Substitutions in a minibinder against a fungal HPt domain protein

The starting design is a 65-residue minibinder that lays two helices against a mostly helical surface of its target, an HPt domain-containing protein from leotiomyceta. All structures and binding effects described here are inferred by computation, and none has been observed in an experiment.

Target sequence: MRRPMFNRNLASAHSKGSAKSAYSTGTDGVQSEDDSAGPLDLGENIDAATFEQILEMDDDEDEREFSKSIVYDFFTQAEGTFQKMDSNLEKRDLEQLSALGHFLKGSSATLGLAKVKDSCEKIQHFGAHKDASGIEDELDDDVCLKNCKTTIEQAKKEFAEVEVALRRFYREEGS

Starting design: EEEEEEEDEEDEIEEKFAELWEQLEDLLKEIRKGKGGGHKDAIERFKQRYRDFREEVKKKKKDSQ

Backbone model:
């Protein structure tokens, strides 16, 4: 098996079936509709197929040294970026907010963090005097800053969910 | 004065981080194509660039103290 250690979900009937599917998802075992949760089961906030590509770069499947460093460095950089976003909201610096959103959007996309990426893309657009889609102009700085603030709060929540899931993955993988 | 230097270095670190992550995404795109097959060398080159970056970040934080 190329990934025997990640079979920590071998007890999936133990951890997955008893804890989660007790309410509405009692058809998961047969329908394969739960394939969206994937073998990794990183939740809805992380695209498992995308993230698995990072795991494939590890030399030692038991240690996961490279992928863990990538992910944990991302956490450190994302936390610093959110702090700079808060500071630039106070400075009303839309250009810097757009650059910070663009920066975090790219790294989030690479890890498969679609929600964080989408929120950062919106921050990028609002900082560039655009609406959320980037198609229409929004030239009122006060509106752009309010939209940035709201979206930064959303991105922080999305990031926190991802961080919990990935720290759990690496704790169980490495312990 | 140290406060100003520290902020400038953090901005440079963030730019280099972003560049490395673009390189990572490009590498992953090439791996997904499945052509060529010789991705082991490209992966190791990227991993070395990433290690060098992490060492450079550690040095800059020590030098700024």
């Amino acid at each position: 098996m190329r990934r025997p250690m990640f079979n920590r979900n071998l007890a999936s009937a133990h951890s997955k079936g008893s804890a989660k599917s007790a309410y509405s998802t009692g058809t998961d075992g047969v329908q394969s509709e739960d394939d969206s949760a994937g073998p990794l089961d990183l939740g809805e906030n992380i695209d498992a197929a995308t993230f698995e590509q990072i795991l494939e770069m590890d030399d030692d499947e038991d240690e996961r040294e490279f992928s863990k460093s990538i992910v944990y460095d991302f956490f450190t950089q994302a936390e610093g970026t959110f702090q700079k976003m808060d500071s630039n909201l106070e400075k009303r610096d839309l250009e810097q907010l757009s650059a910070l959103g663009h920066f975090l959007k790219g790294s989030s996309a690479t890890l498969g963090l679609a929600k964080v990426k989408d929120s950062c893309e919106k921050i990028q657009h609002f900082g560039a005097h655009k609406d959320a889609s980037g198609i229409e102009d929004e030239l009122d700085d006060d509106v752009c800053l309010k939209n940035c603030k709201t979206t930064i709060e959303q991105a922080k929540k999305e990031f926190a969910e991802v961080e919990v899931a990935l720290r759990r993955f690496y704790r169980e993988e490495g312990s | 004065e140290e406060e100003e230097e520290e902020e400038d270095e953090e901005d440079e670190i963030e730019e280099k981080f972003a560049e490395l992550w673009e390189q990572l995404e490009d590498l992953l795109k090439e791996i997904r194509k499945g052509k060529g097959g010789g991705h082991k060398d490209a992966i190791e080159r990227f991993k070395q660039r990433y290690r060098d970056f992490r060492e450079e970040v550690k040095k800059k934080k020590k030098d700024s103290q």

On the binder's first helix, W21 sits among the target's I70, F74, S107, T110 and L111, flanked by F17 and L24. Toward one end of this helix, E14 pairs with the target's K84; toward the other, L28 and R32 meet the target's Q53. The second helix rests on the target's M57 and F66 and offers K47 to its D59, and Y50 and R54 to its D73. Each design is compared with the parent sequence, meaning the best one so far.

1. Does L28R weaken predicted binding? No, it strengthens it. L28, on the first helix, lies against the target's Q53 and I54. Arginine keeps those contacts, extends to T50 and T110, and hydrogen bonds to Q53, a bond that the binder's R32 gives up. The binder's E25 also settles against the target's T110, and L27 and I31 against its M57. A long stem with a polar tip probably suits this partly greasy, partly polar patch. This design becomes the parent sequence.

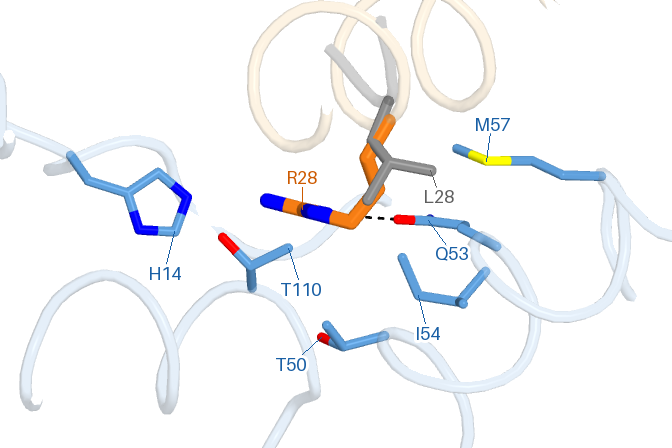
L28R near the target's T50, Q53, I54 and T110, with the old binder laid onto the new pose; in close-ups the old side chain is gray, the new one orange and target residues blue. The close-ups each come from a single predicted structure, whose polar contacts are dashed; the description keeps to bonds found in a majority of the models.

2. Would W21M+I43V make the binder worse or better at binding the target? Better, by prediction. M21 retains the tryptophan's contacts with the target's I70, S107, T110 and L111, lets go of F74, and makes a backbone hydrogen bond to T110. V43, on the second helix, meets the target's M57 just as isoleucine does. The pose shifts: the binder's F17 trades the target's F103 for F74, and D11 forms a salt bridge with the target's K84. Flexible methionine may let the helix seat more comfortably, though the two substitutions cannot be judged separately. Both are carried forward.

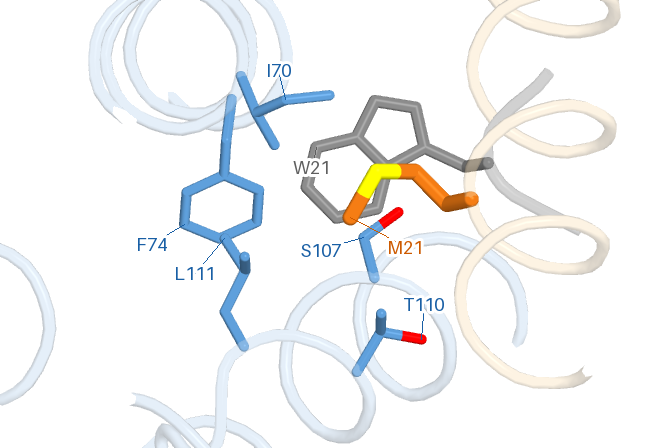
W21M among the target's I70, F74, S107, T110 and L111.

3. How does E14A+R32V+E44N change binding to the target? It boosts predicted binding. Position 14 exchanges its salt bridge with the target's K84 for a nonpolar contact with F103. V32 rests against the target's Q53, which R32 now only grazes. On the second helix, E44 sits near the target's similarly charged D59, whereas neutral N44 has no lasting contact. Relief of that repulsion and the new nonpolar contacts are plausible contributors. All three substitutions enter the parent sequence.

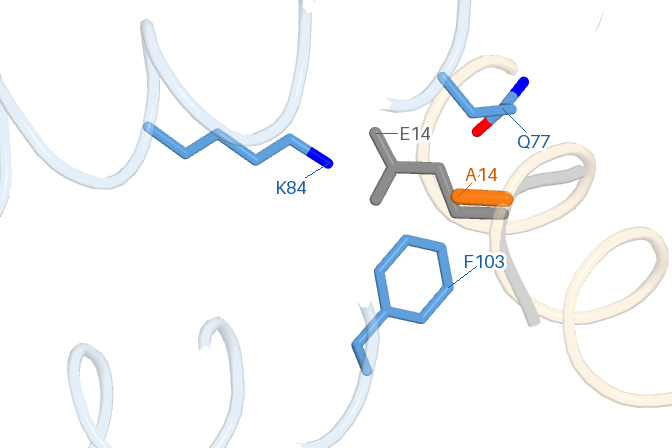
E14A beside the target's Q77, K84 and F103.

4. Can R28Q+F46M+R54V be regarded as beneficial for engaging the target? No, it is predicted to be detrimental. Q28 touches the target's I54 and hydrogen bonds to the backbone of T110, but abandons arginine's hold on T50 and Q53. M46 loses the phenylalanine's contact with the target's F66. V54, short and uncharged, cannot keep the salt bridge to the target's D73. Any of these losses could matter, and the parent sequence stays.

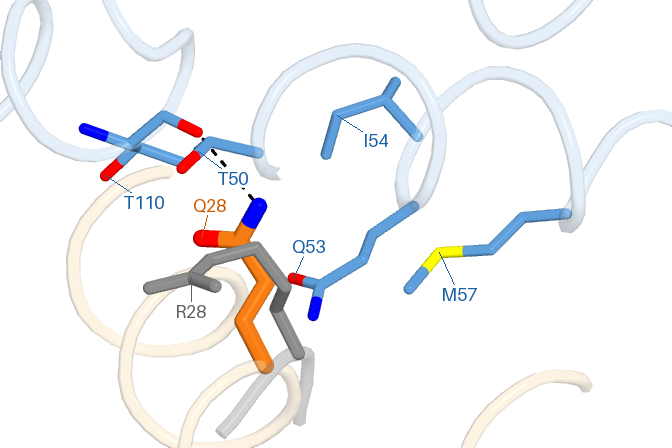
R28Q with the target's T50, Q53, I54, M57 and T110.

5. Is binding weakened by I13L+V32R? Yes, in the prediction it is. Both positions lie at the fringe of the first helix's contact surface. I13 only brushes the target's Q77, and L13 makes no persistent contact. R32 sits more loosely against the target's Q53 than valine does. Such small changes do not readily explain the decline. Neither substitution is kept.

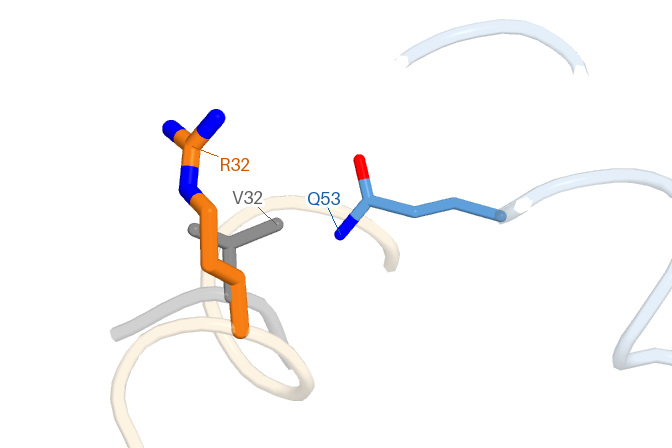
V32R next to the target's Q53.

6. Hypothetically, would E25G+K33D make this binder worse or better? Neither, as modelled. E25 leans on the target's T110 and hydrogen bonds to it, while glycine hardly reaches it. Position 33 stays clear of the target with either charge. The binder's A14 slips off the target's F103, and M21 shows a backbone hydrogen bond to T110. The E25 side chain appears dispensable, at least in this combination. The parent sequence is unchanged.

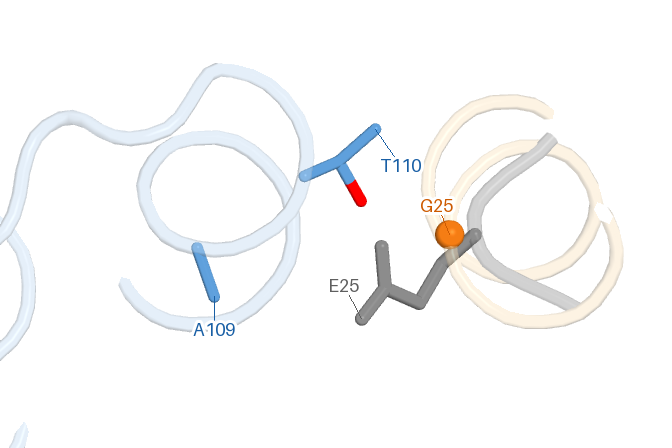
E25G beside the target's A109 and T110.

7. What does V32R+G37K do to binding? It leaves predicted binding about as it is. Arginine again loosens the contact with the target's Q53. Position 37 lies in the loop between the binder's helices, and neither glycine nor lysine engages the target steadily, which probably explains why the added charge is tolerated. The design is not carried forward.

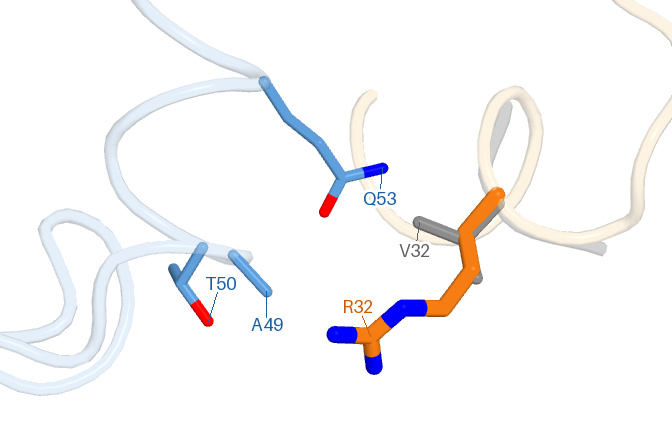
V32R near the target's A49, T50 and Q53.

8. Is F17Y+L27I+R54N beneficial for engagement of the target? No, the computed effect is detrimental. Y17 keeps the ring's contacts with the target's D73, F74 and Q77, and adds hydrogen bonding to the backbone of I70 and F74. I27 largely withdraws from the target's M57. N54 hydrogen bonds to the target's S69 but gives up the salt bridge with D73. The new hydrogen bonds apparently do not offset the losses. Both this design and design 4 remove R54, which suggests, without isolating it, that its charge is useful. The parent sequence stands.

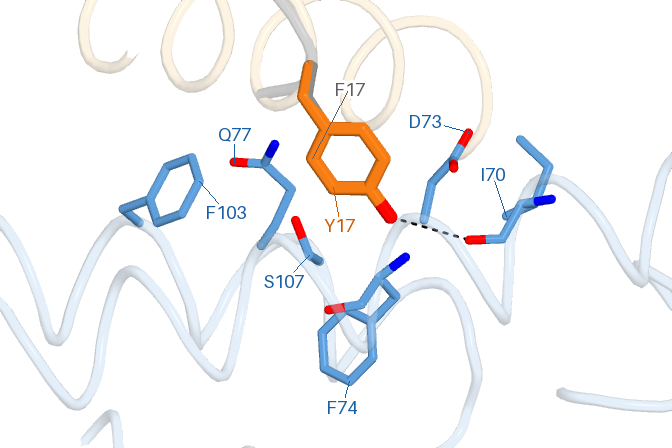
F17Y among the target's I70, D73, F74, Q77, F103 and S107.

9. Does Y50A weaken binding? Yes, it is predicted to. Y50, on the second helix, lays its ring against the target's S69 and I70 and hydrogen bonds to D73. Alanine leaves only a faint contact with I70, and the binder's L24 loses touch with that residue too. As the only substitution, this ties the decline to the tyrosine, although it cannot distinguish the value of the ring from that of the hydroxyl. Y50 is retained.

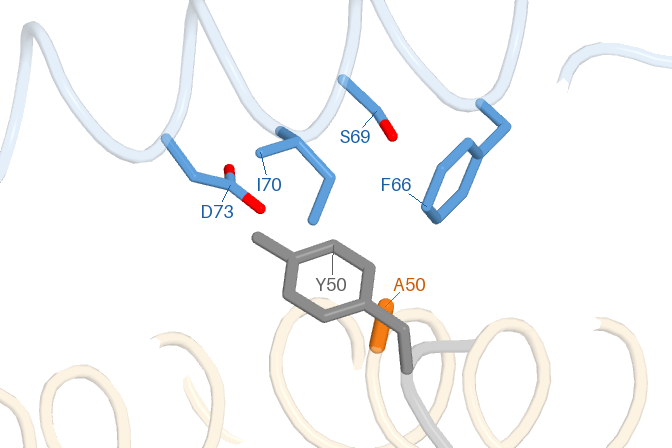
Y50A facing the target's F66, S69, I70 and D73.

10. Would A14L make the binder worse at binding the target, or better? Neither is expected. Alanine and leucine both rest against the target's F103, and the larger side chain finds no new partner. This part of the first helix seems to have room for extra nonpolar bulk without rewarding it. The parent sequence keeps A14.

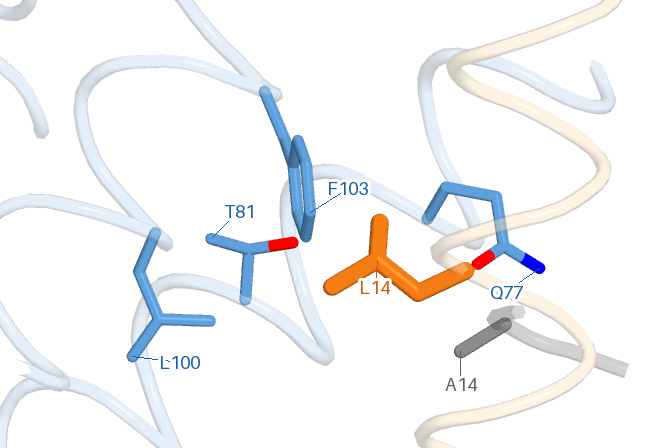
A14L near the target's Q77, T81, L100 and F103.

11. How does L24I+Y50F alter binding to the target? It erodes predicted binding severely. L24 nestles among the target's I54, M57, I70 and T110; isoleucine keeps the others but loses I54. F50 preserves the ring contacts, yet has no hydroxyl to bond with the target's D73. Along the first helix, A14, E25 and L27 also lose their respective contacts with the target's F103, T110 and M57. A change of shape in the core and a missing hydrogen bond could each contribute. Neither substitution is adopted.

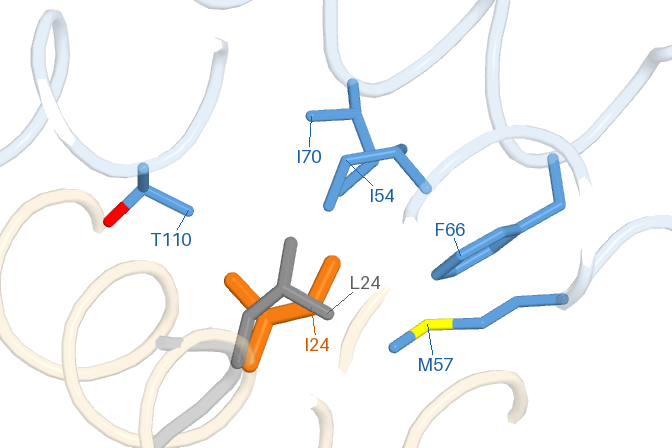
L24I among the target's I54, M57, F66, I70 and T110.

12. Can V32R alone be regarded as beneficial? No, it is inconsequential in the model. Arginine only skims the target's Q53, where valine sits closer, and other contacts hold. This helps with earlier results: the decline in design 5 probably comes from I13L or the pairing, and the gain in design 3 probably owes more to E14A, E44N or both than to R32V. The parent sequence keeps V32.

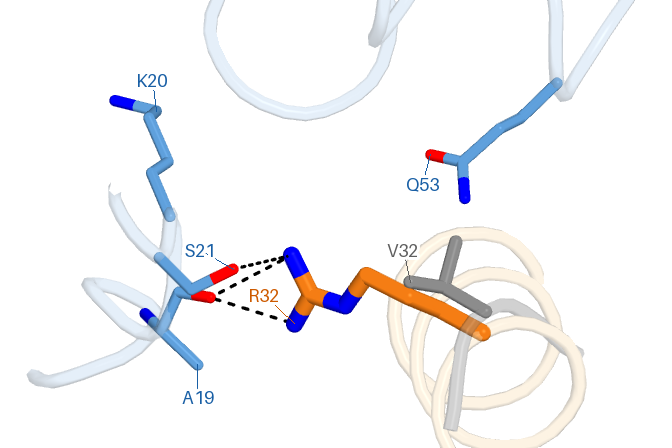
V32R with the target's A19, K20, S21 and Q53, the old binder laid onto the new pose.

13. Does F17N+M21T+F53R weaken binding? Yes, the predicted loss is large. In the parent sequence, F17 covers the target's D73, F74 and Q77, M21 reaches its I70, S107, T110 and L111, and the binder's F53 lightly touches D73. The new design cannot be placed reliably on the target, so its contacts are unknown. Replacing F17 and M21 with small polar residues likely strips the interface of its hydrophobic center, though F53R may share the responsibility. The design is set aside.

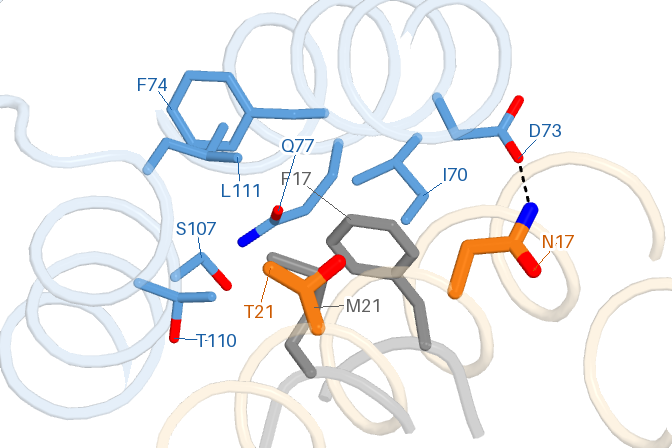
M21T and F17N with the target's I70, D73, F74, Q77, S107, T110 and L111.

14. Would E25T+F46V+Y50L make this binder worse or better? Far worse, according to the prediction. T25 still hydrogen bonds to the target's T110, and V46 still touches its F66. L50 contacts the target's F66, S69 and I70 but cannot hydrogen bond to D73. The second helix thus loses two aromatic rings, and smaller aliphatic side chains may fill the space poorly. Every replacement of Y50 so far removes the bond to D73 and appears in a poorer design. The parent sequence remains in place.

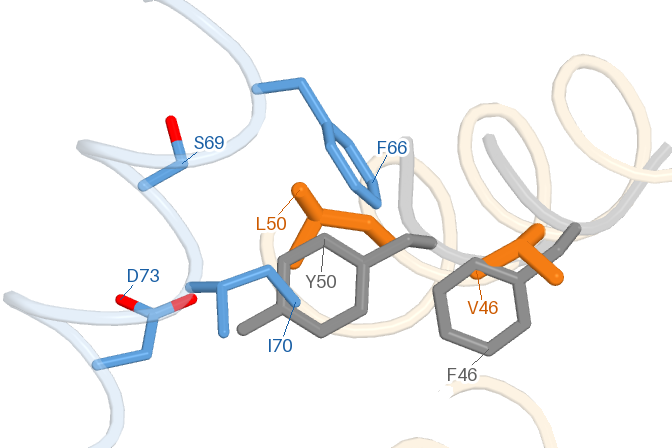
Y50L and F46V facing the target's F66, S69, I70 and D73.

15. What effect does I31L have on binding? Predicted binding stays much the same. I31, late in the first helix, is only just in reach of the target's M57, and leucine makes fuller contact. The binder's L24, L27 and V43 already surround that methionine, so further coverage may add little. The substitution is not kept.

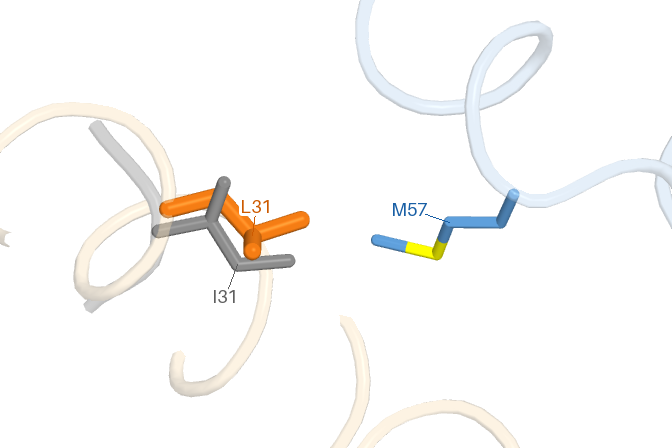
I31L beside the target's M57.

16. Can L24T be considered beneficial for engaging the target? No, it is predicted to be highly detrimental. Threonine holds on to the target's T110 alone, losing leucine's contacts with I54, M57 and I70. The binder's A14 and L27 also come away from the target's F103 and M57. A short polar residue probably cannot fill this hydrophobic hollow. Threonine, like the isoleucine in design 11, branches close to the backbone, so leucine's shape may matter as well as its greasiness. L24 stays.

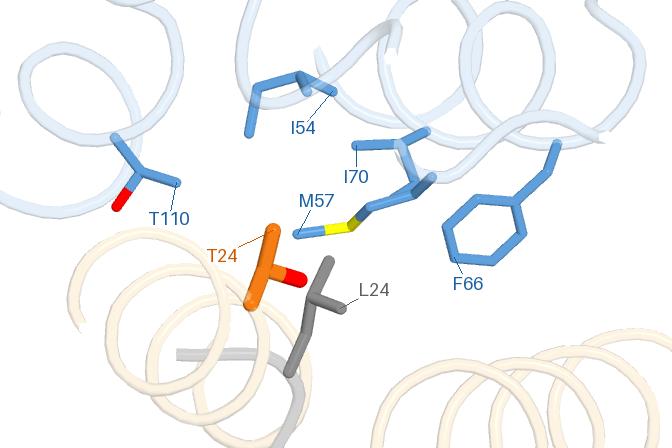
L24T among the target's I54, M57, F66, I70 and T110.

The best design overall is design 3, which carries E14A+W21M+L28R+R32V+I43V+E44N. It is predicted to bind far better than the starting design, and its interface is modelled with confidence.

Final design: EEEEEEEDEEDEIAEKFAELMEQLEDLRKEIVKGKGGGHKDAVNRFKQRYRDFREEVKKKKKDSQ

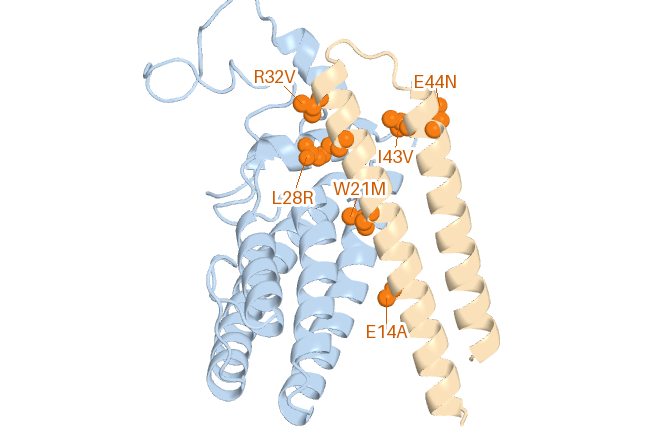
The whole final complex, with the target pale blue, the binder pale orange and side chains that differ from the start shown as orange spheres.

For this target, the predictions favor a hydrophobic stripe on the binder's first helix. The clearest preference is leucine at 24, filling the space between the target's I54, M57, I70 and T110. Phenylalanine at 17 and methionine at 21 continue the stripe toward the target's F74 and L111, though their support comes from combined substitutions. At 28, arginine is favored over leucine, reaching the target's T50 and hydrogen bonding to Q53.

On the second helix, the predictions favor tyrosine at 50, with its ring against the target's S69 and I70 and its hydroxyl toward D73. Less directly, they support phenylalanine at 46 against the target's F66 and arginine at 54 paired with D73. K47, which pairs with the target's D59, is never varied.

The binder's edges look more forgiving: alanine or leucine serves at 14, isoleucine or leucine at 31, and valine or arginine at 32. The predictions argue against small or polar residues in the hydrophobic stripe, against replacing Y50 and, more tentatively, against an acidic residue at 44 beside the target's D59.